Nanobody design against a plant Nudix hydrolase domain-containing protein

The nanobody covers a largely hydrophobic stretch of strand on the target, along with the acidic face of a neighbouring helix and some nearby loops. The target is a Nudix hydrolase domain-containing protein from Pentapetalae. All structures here are computed, and every gain, loss or tie is an estimate rather than a measurement.

Target sequence: MACMVSRTGRHLQRYNKGCRLVVGCIPYRYKNGSDGAINNELEVLVISSQKSQGMMFPKGGWELDESVDEAASRESLEEAGVLGNVESQLGKWSFKSKSCGIYREGYMFPLLVTEQLEEWPEKNVRQRIWMTVAEAREVCRHGWMKEALDILVDRLKSQQHKEEEEEALDILVDRLKSQQHKEEEEEALDILVDRLKSQQHKEEEEALDILVDRLKSPQHKEEEEEDGVPPPALN

Starting nanobody: QVQLQESGGGLVQAGGSLRLSCAASGNGVKLYVMGWYRQAPGKEREFVAAITLSGNTDYADSVKGRFTISRDNAKNTVYLQMNSLKPEDTAVYYCASLDYGYWGQGTQVTVSS

Predicted complex (target, then binder):
Amino acid sequence: MACMVSRTGRHLQRYNKGCRLVVGCIPYRYKNGSDGAINNELEVLVISSQKSQGMMFPKGGWELDESVDEAASRESLEEAGVLGNVESQLGKWSFKSKSCGIYREGYMFPLLVTEQLEEWPEKNVRQRIWMTVAEAREVCRHGWMKEALDILVDRLKSQQHKEEEEEALDILVDRLKSQQHKEEEEEALDILVDRLKSQQHKEEEEALDILVDRLKSPQHKEEEEEDGVPPPALN
Amino acid sequence: QVQLQESGGGLVQAGGSLRLSCAASGNGVKLYVMGWYRQAPGKEREFVAAITLSGNTDYADSVKGRFTISRDNAKNTVYLQMNSLKPEDTAVYYCASLDYGYWGQGTQVTVSS
């Protein structure tokens, strides 16, 4: 059961050399709910800064009784009502709070959303909305959050590109094995022909028939591509 | 500088429908997130619905399935179609630009029982 009450107070707040430590997440999803095999549109979840201007990503103080991953997950639950997988850190930023002038260090993490709750601690004081990366970049108030978003987008696109390259390589390997299988069938045919001429084996003749049928498959019969011969006219 | 002007409010019987409009005017500013809030007498202003430039929406639980937010980006206009209205929906409805913090003057919606 997710906790339905936000933490308050700062008695467990972490500091480093006088700077308050803040942890936040960029909650994200792919539009189709998958890795984007059909439509890979990245969306991120932004929240209002209460009833003031501007939109932002979930963030809050990092407390002594939790790991940084736990803090990232907790702030996303409390402020945005989402649960998911916290991923590798996007970076660290130092900044001075505009409202009170206190120095802070912020750590930002991707959070791949796996569950969106209908009831959460700050539902009544914050609005949340999914938007495209382009929209989120334009509405975020803080430059360092825009930087974190850019890093996330670059990381996710690099991961997707690598996965697409691996999939394309797997397809090419499968095609090469099919072509190599044809070459092995040709070699087997030559061997079986030689054996038939030197000795007669009934099973080797059956294997030859199978290989010859495969070499004459529709792939060889459907497309004839010859130098200087135009394809048939089609209506 | 952006001005938001609501229209379409009025008196309606319970179970009825109304369509609110919010026209945005002003130079050169894209309004990425537009929304509707409402405030009943003696209560705090509460969220009703929001819509992004690309069409993503969010709704308060109390209005899901009854209200529909939409926008016409060419006209810089946001709409709230309110169906199956209840007396509890009586309030002043405000259009807002959530990204810039602009608010309209409000339009009264009254639902009689």
């Amino acid at each position: 059961m997710a906790c339905m009450v936000s933490r308050t107070g700062r008695h467990l707040q972490r500091y480093n050399k006088g700077c308050r430590l803040v942890v936040g997440c960029i909650p994200y999803r792919y539009k189709n709910g998958s890795d984007g095999a059909i439509n890979n549109e990245l969306e991120v979840l932004v929240i209002s800064s209460q009833k003031s201007q501007g939109m932002m990503f979930p963030k809050g103080g990092w407390e002594l009784d939790e790991s940084v991953d736990e803090a990232a997950s907790r702030e996303s639950l409390e402020e945005a009502g989402v649960l998911g997988n916290v991923e590798s850190q996007l970076g660290k930023w130092s900044f001075k709070s505009k409202s009170c002038g206190i120095y802070r260090e912020g750590y930002m993490f991707p959070l791949l959303v796996t569950e969106q709750l209908e009831e959460w601690p700050e539902k009544n004081v914050r609005q949340r909305i999914w938007m495209t990366v382009a929209e989120a970049r334009e509405v975020c108030r803080h430059g360092w959050m825009k930087e974190a978003l850019d890093i996330l987008v670059d990381r996710l696109k690099s991961q997707q590109h690598k996965e697409e390259e691996e999939e394309a390589l797997d397809i090419l390997v499968d095609r090469l094995k099919s072509q190599q299988h044809k070459e092995e069938e040709e070699e087997a045919l030559d061997i079986l022909v030689d054996r038939l001429k030197s000795q007669q084996h009934k099973e080797e003749e059956e294997a030859l028939d199978i290989l010859v049928d495969r070499l004459k498959s529709p792939q060889h019969k459907e497309e004839e591509e010859e130098d200087g011969v135009p394809p048939p006219a089609l209506n | 500088q952006v001005q938001l002007q609501e229209s379409g409010g009025g008196l309606v019987q319970a179970g009825g429908s109304l369509r609110l409009s919010c026209a945005a005017s002003g130079n050169g500013v894209k309004l990425y997130v537009m929304g509707w809030y409402r405030q009943a007498p003696g209560k705090e202003r509460e969220f009703v619905a929001a819509i992004t430039l690309s069409g993503n929406t969010d709704y308060a639980d109390s209005v899901k399935g009854r209200f529909t937010i939409s926008r016409d980006n060419a006209k810089n206009t946001v709409y709230l179609q309110m169906n199956s209205l209840k007396p509890e929906d009586t309030a002043v409805y405000y259009c807002a630009s959530l990204d810039y913090g602009y608010w309209g003057q409000g339009t009264q919606v009254t639902v009689s029982s």

Numbering runs sequentially along each chain, with no antibody scheme. Swaps are always in the binder, and each mutant is built on and compared with the incumbent, the best design so far.

The first mutant swaps Leu31 to Val in CDR1, where the leucine has no lasting contact with the target. Predicted binding is stronger, and this becomes the incumbent. Val31 makes no lasting contact either, but binder Val33 now rests against target Met131, so the benefit may be indirect.

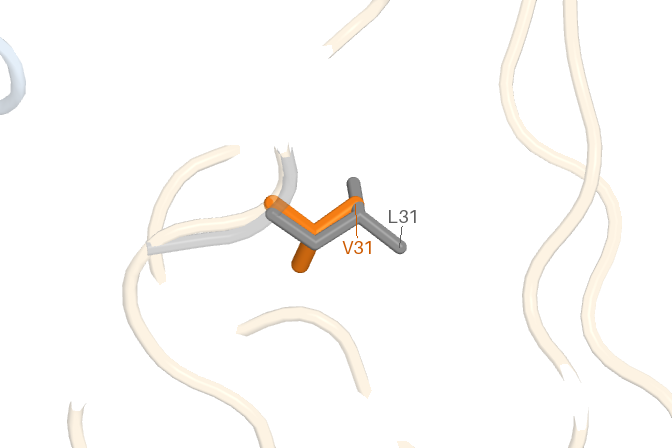
Leu31 to Val, with the old side chain gray and the new one orange; target residues, blue in close-ups, are too distant to appear. Throughout, dashed lines are the polar contacts of just the one model drawn; the text follows the consensus of the predictions, so the two can differ.

The next mutant pairs Tyr32 to Trp with Asn56 to Tyr. Tyr32 lies against Glu135, Glu138 and Val139 of the target helix. Asn56, in CDR2, hydrogen bonds to target Glu43 and the backbone of Trp130, and also leans on Trp130. The pair is predicted to be strongly deleterious and is dropped. No reliable complex emerges; added bulk or the loss of the asparagine's bonds could be responsible.

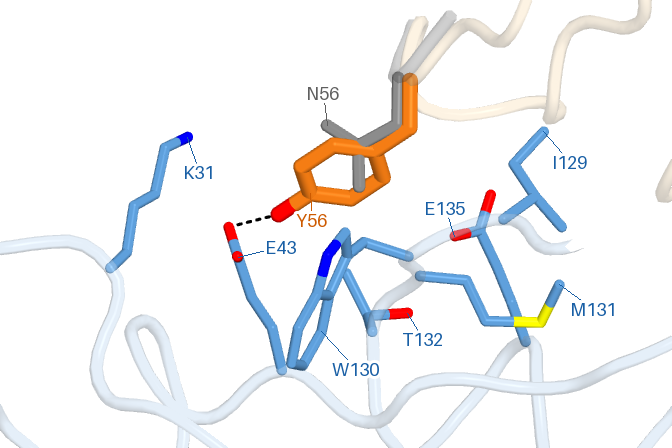
Asn56 to Tyr near target Glu43 and Trp130.

Tyr32 to Arg is then combined with Ser54 to Gln. The tyrosine covers the target helix, where the CDR2 serine hydrogen bonds to Glu135 through both backbone and side chain. This mutant is less likely to bind, by the model, and is set aside. Arg32 forms a salt bridge with Glu138 and keeps Val139 but leaves Glu135. Gln54 touches Thr132 and Glu135, retaining only the backbone bond. The new charge pairing apparently does not repay what the swaps give up.

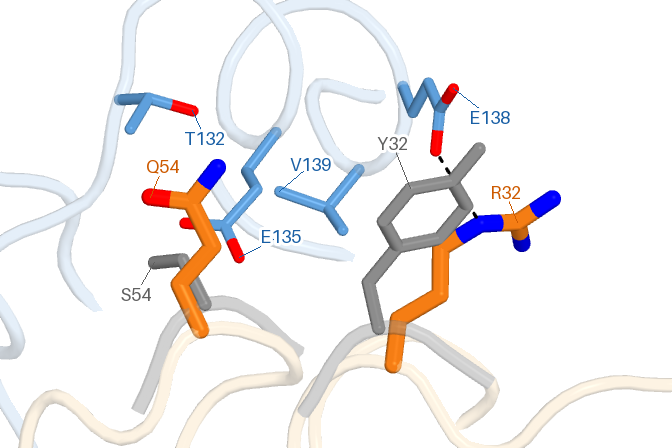
Tyr32 to Arg and Ser54 to Gln beside target Thr132, Glu135, Glu138 and Val139.

Ala50 to Glu and Thr52 to Ser come together in CDR2. Ala50 grazes target Ile129, while Thr52 sits on Ile129 and Met131. Predicted binding is much weaker, so neither is kept. The model finds no convincing placement. A charge beside this hydrophobic patch and the loss of threonine's methyl group are both plausible costs.

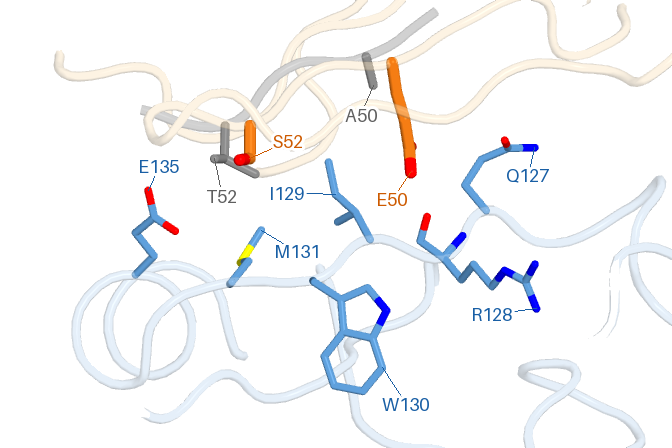
Ala50 to Glu and Thr52 to Ser over target Ile129 and Met131.

Val33 to Phe enlarges a CDR1 residue that touches target Met131. The swap is predicted to be deleterious, and valine stays. Phe33 reaches Met55, Ile129 and Met131, but binder Leu98 loses target Gln127. The ring may gain its contacts by crowding its CDR3 neighbour.

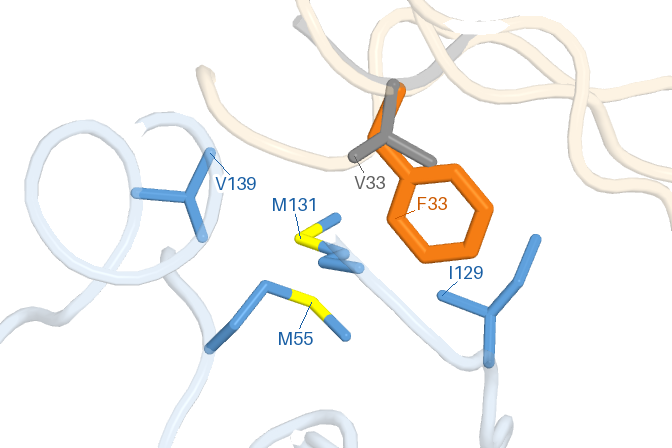
Val33 to Phe among target Met55, Ile129 and Met131.

Another mutant joins Asn56 to Asp with Asp58 to Ser. Asn56 bonds to target Glu43 and Trp130, whereas Asp58 only brushes Arg128 and Ile129. By the model, it is far less likely to bind, and the incumbent stands. There is no dependable pose to inspect. Aspartate lacks the amide's hydrogen bond donor and could repel Glu43, though the swap at 58 may also contribute.

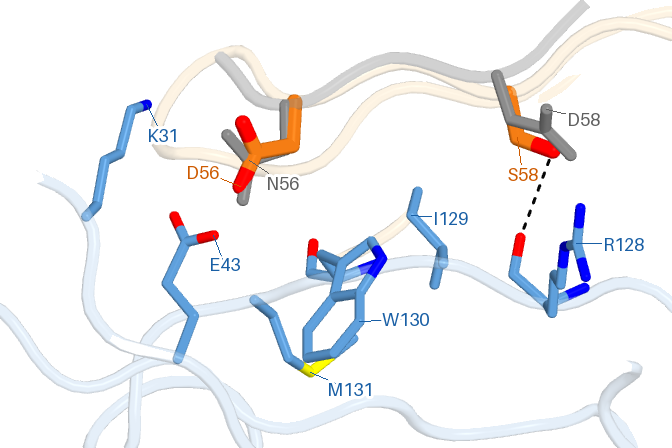
Asn56 to Asp and Asp58 to Ser near target Glu43, Arg128 and Trp130.

Thr52 to Lys is tried with Asp58 to Val, changing the residue on target Ile129 and Met131 and the one skimming Arg128 and Ile129. Predicted binding is far weaker and both are discarded. The complex is too uncertain to read, but a long, charged lysine seems ill suited to that nonpolar patch.

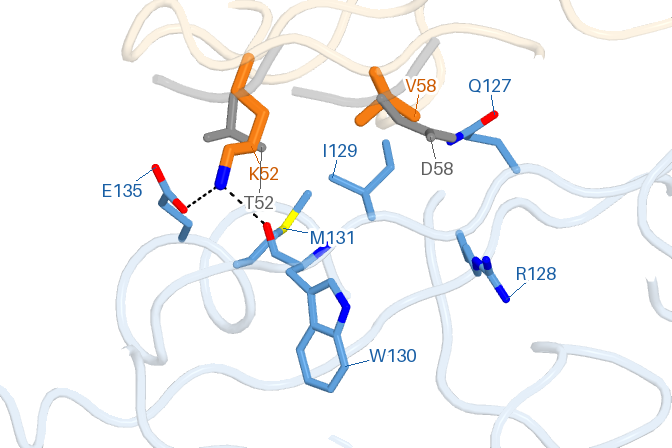
Thr52 to Lys and Asp58 to Val along target Arg128, Ile129 and Met131.

Asp99 to Glu lengthens a CDR3 side chain that rests on target Val139. It is predicted to be beneficial and enters the incumbent. Glu99 still touches Val139, while binder Val33 slips off Met131. The extra methylene may fit the valine better, although the contacts do not clearly explain the gain.

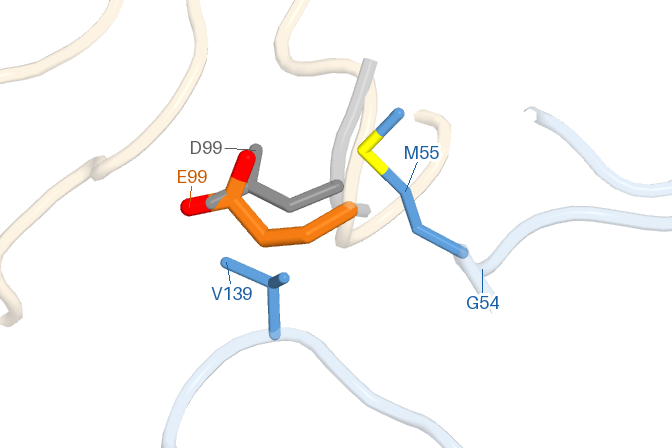
Asp99 to Glu near target Gly54, Met55 and Val139.

Asp58 to Phe replaces the acid that lightly touches target Arg128 and Ile129. The model makes this mutant much less likely to bind, so aspartate remains. Phe58 merely grazes Gln127 and Arg128. Meanwhile binder Tyr37 loses its hydrogen bond and packing with Gln127, and Thr52 loses Ile129, suggesting that the ring unsettles the fit along the strand.

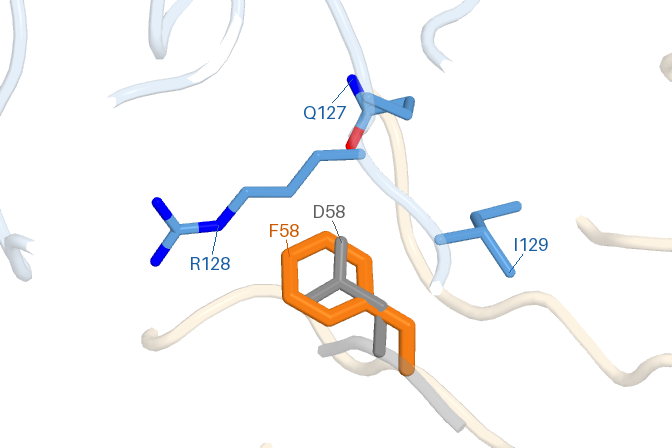
Asp58 to Phe beside target Gln127, Arg128 and Ile129.

Thr52 to Phe puts a ring where threonine meets target Ile129 and Met131. It is predicted to be highly deleterious and is not adopted. No credible pose results. The site probably has too little room for it, hydrophobic though it is.

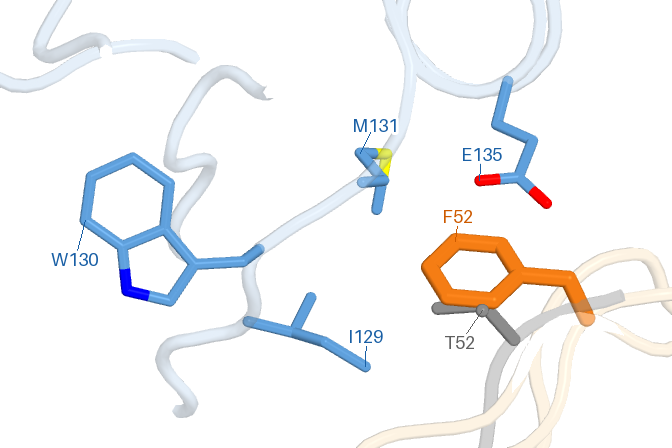
Thr52 to Phe facing target Ile129 and Met131.

Thr52 to Asp places a short acid against the same target pair. Predicted binding is much weaker, and threonine is retained. The model again cannot settle the complex. Burying a carboxylate on nonpolar side chains, near acidic Glu135, is a likely penalty.

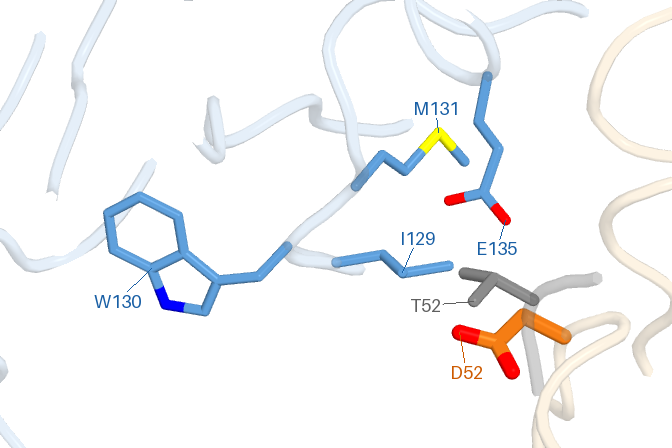
Thr52 to Asp near target Ile129, Met131 and Glu135.

Val33 to Ile is paired with Leu98 to Trp; in the incumbent, both old residues touch target Met55. This mutant is more likely to bind, by the model, and takes over as incumbent. Ile33 spans Met55, Ile129 and Met131, and Trp98 spreads across Met55, Gln127, Arg128 and Ile129. Fuller hydrophobic coverage seems to outweigh a lost backbone bond from binder Leu53 to target Glu135, though neither swap can be credited alone.

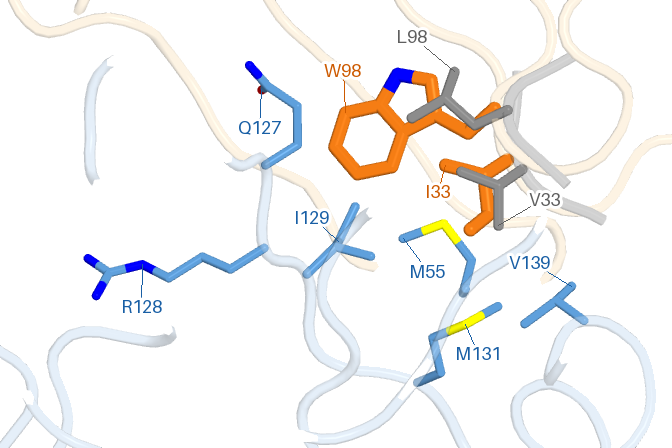
Val33 to Ile and Leu98 to Trp against target Met55, Gln127, Arg128, Ile129 and Met131.

Ser54 to His alters the serine that hydrogen bonds to target Glu135. The swap is predicted to be neutral and is not carried forward. His54 keeps the backbone bond and gains contact with Thr132, which may offset the missing hydroxyl bond.

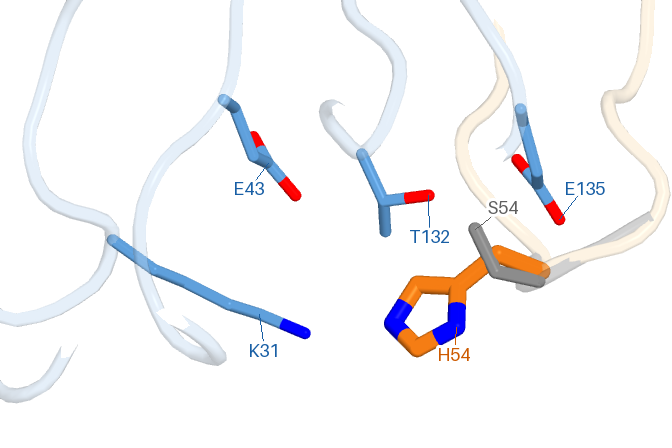
Ser54 to His beside target Thr132 and Glu135.

Glu99 to Leu removes the charge from a residue that touches target Val139 and now shares a backbone-to-backbone hydrogen bond with target Gly54. Predicted binding is far weaker, so glutamate stays. Leu99 touches both residues but lacks the bond. A branched, nonpolar side chain may hold the loop differently or suit a partly exposed site poorly.

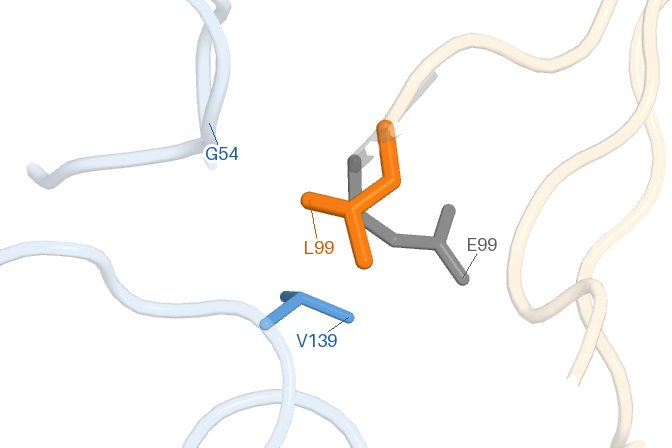
Glu99 to Leu next to target Gly54 and Val139.

Lys30 to Ile changes a CDR1 residue with no persistent target contact. Predicted binding is about the same, and the incumbent is unchanged. Ile30 also stays clear of the target, which probably explains the tie.

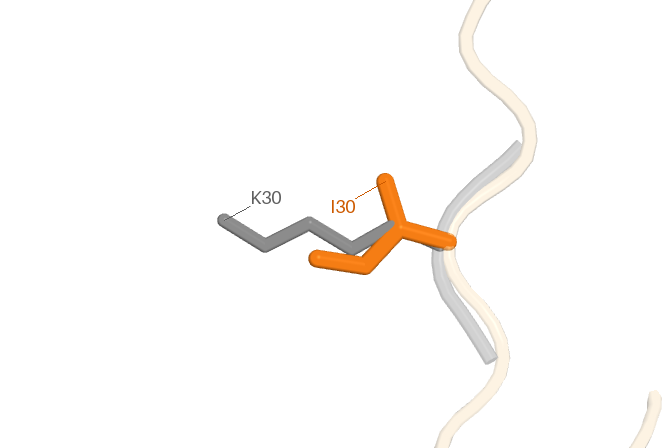
Lys30 to Ile, with no target residue near enough to draw.

Thr52 to Lys is combined with Ser54 to His, at the contacts with target Ile129 and Met131 and with Glu135, respectively. The mutant is far less likely to bind, by the model, and is dropped. It yields no trustworthy pose. Since His54 alone is neutral, lysine is the likely cause.

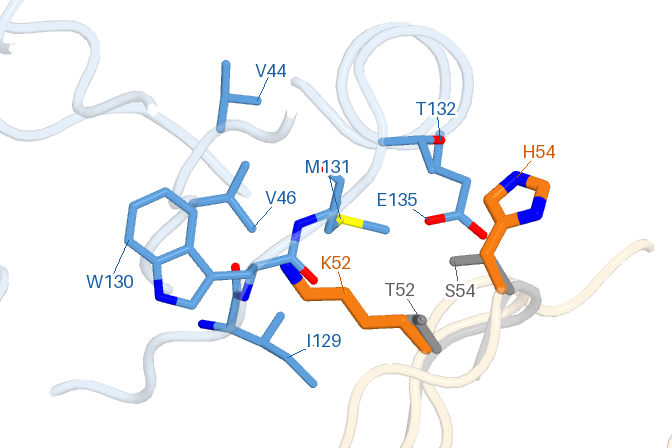
Thr52 to Lys and Ser54 to His, laid onto the earlier design's pose, near target Ile129, Met131, Thr132 and Glu135.

Ile33 to Tyr comes with Tyr100 to Phe. Ile33 contacts target Met55, Ile129 and Met131, and Tyr100 in CDR3 makes a backbone hydrogen bond to target Gln53. The pair is predicted to be deleterious and is not kept. Tyr33 loses Met55, Phe100 has no stable contact, and binder Trp98 trades target Gln127 for Ser48. As with Phe33, a ring may displace residue 98, but the swap at 100 could matter too.

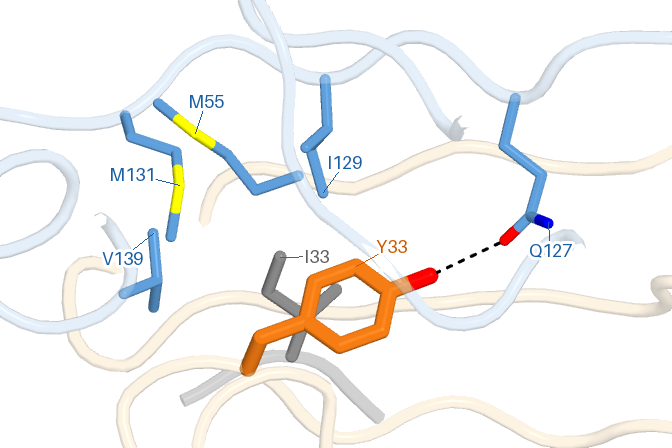
Ile33 to Tyr among target Met55, Ile129 and Met131.

The best design overall carries Leu31 to Val, Val33 to Ile, Leu98 to Trp and Asp99 to Glu. Its predicted binding is much stronger than the starting nanobody's, and its interface is modelled with confidence.

Final nanobody: QVQLQESGGGLVQAGGSLRLSCAASGNGVKVYIMGWYRQAPGKEREFVAAITLSGNTDYADSVKGRFTISRDNAKNTVYLQMNSLKPEDTAVYYCASWEYGYWGQGTQVTVSS

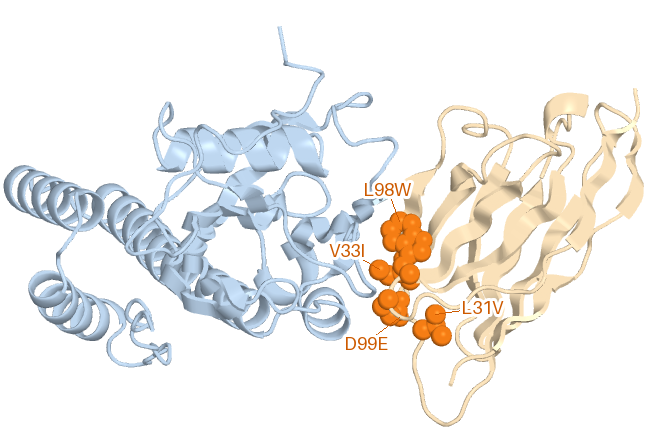
The final complex, with the target pale blue, the binder pale orange and the changed side chains as orange spheres.

For this target, the predictions favor closely fitted hydrophobic cover of its Met55, Ile129 and Met131, supplied by binder Ile33, Trp98 and a small Thr52. They favor Tyr32 on the target helix, Asn56 bonding to target Glu43 and Trp130, and Glu99 and Tyr100 against the target loop at Gly54 and Gln53. Binder position 54 accepts serine or histidine, both keeping the backbone bond to Glu135, while position 30 takes lysine or isoleucine and 31 prefers valine to leucine. Untested framework contacts complete the interface: binder Phe47 on target Gln127, and salt bridges from binder Asp61 and Lys64 to target Lys123 and Glu118. The predictions argue against bulk or charge at 52, aromatic rings at 33 or 58, and leucine at 99.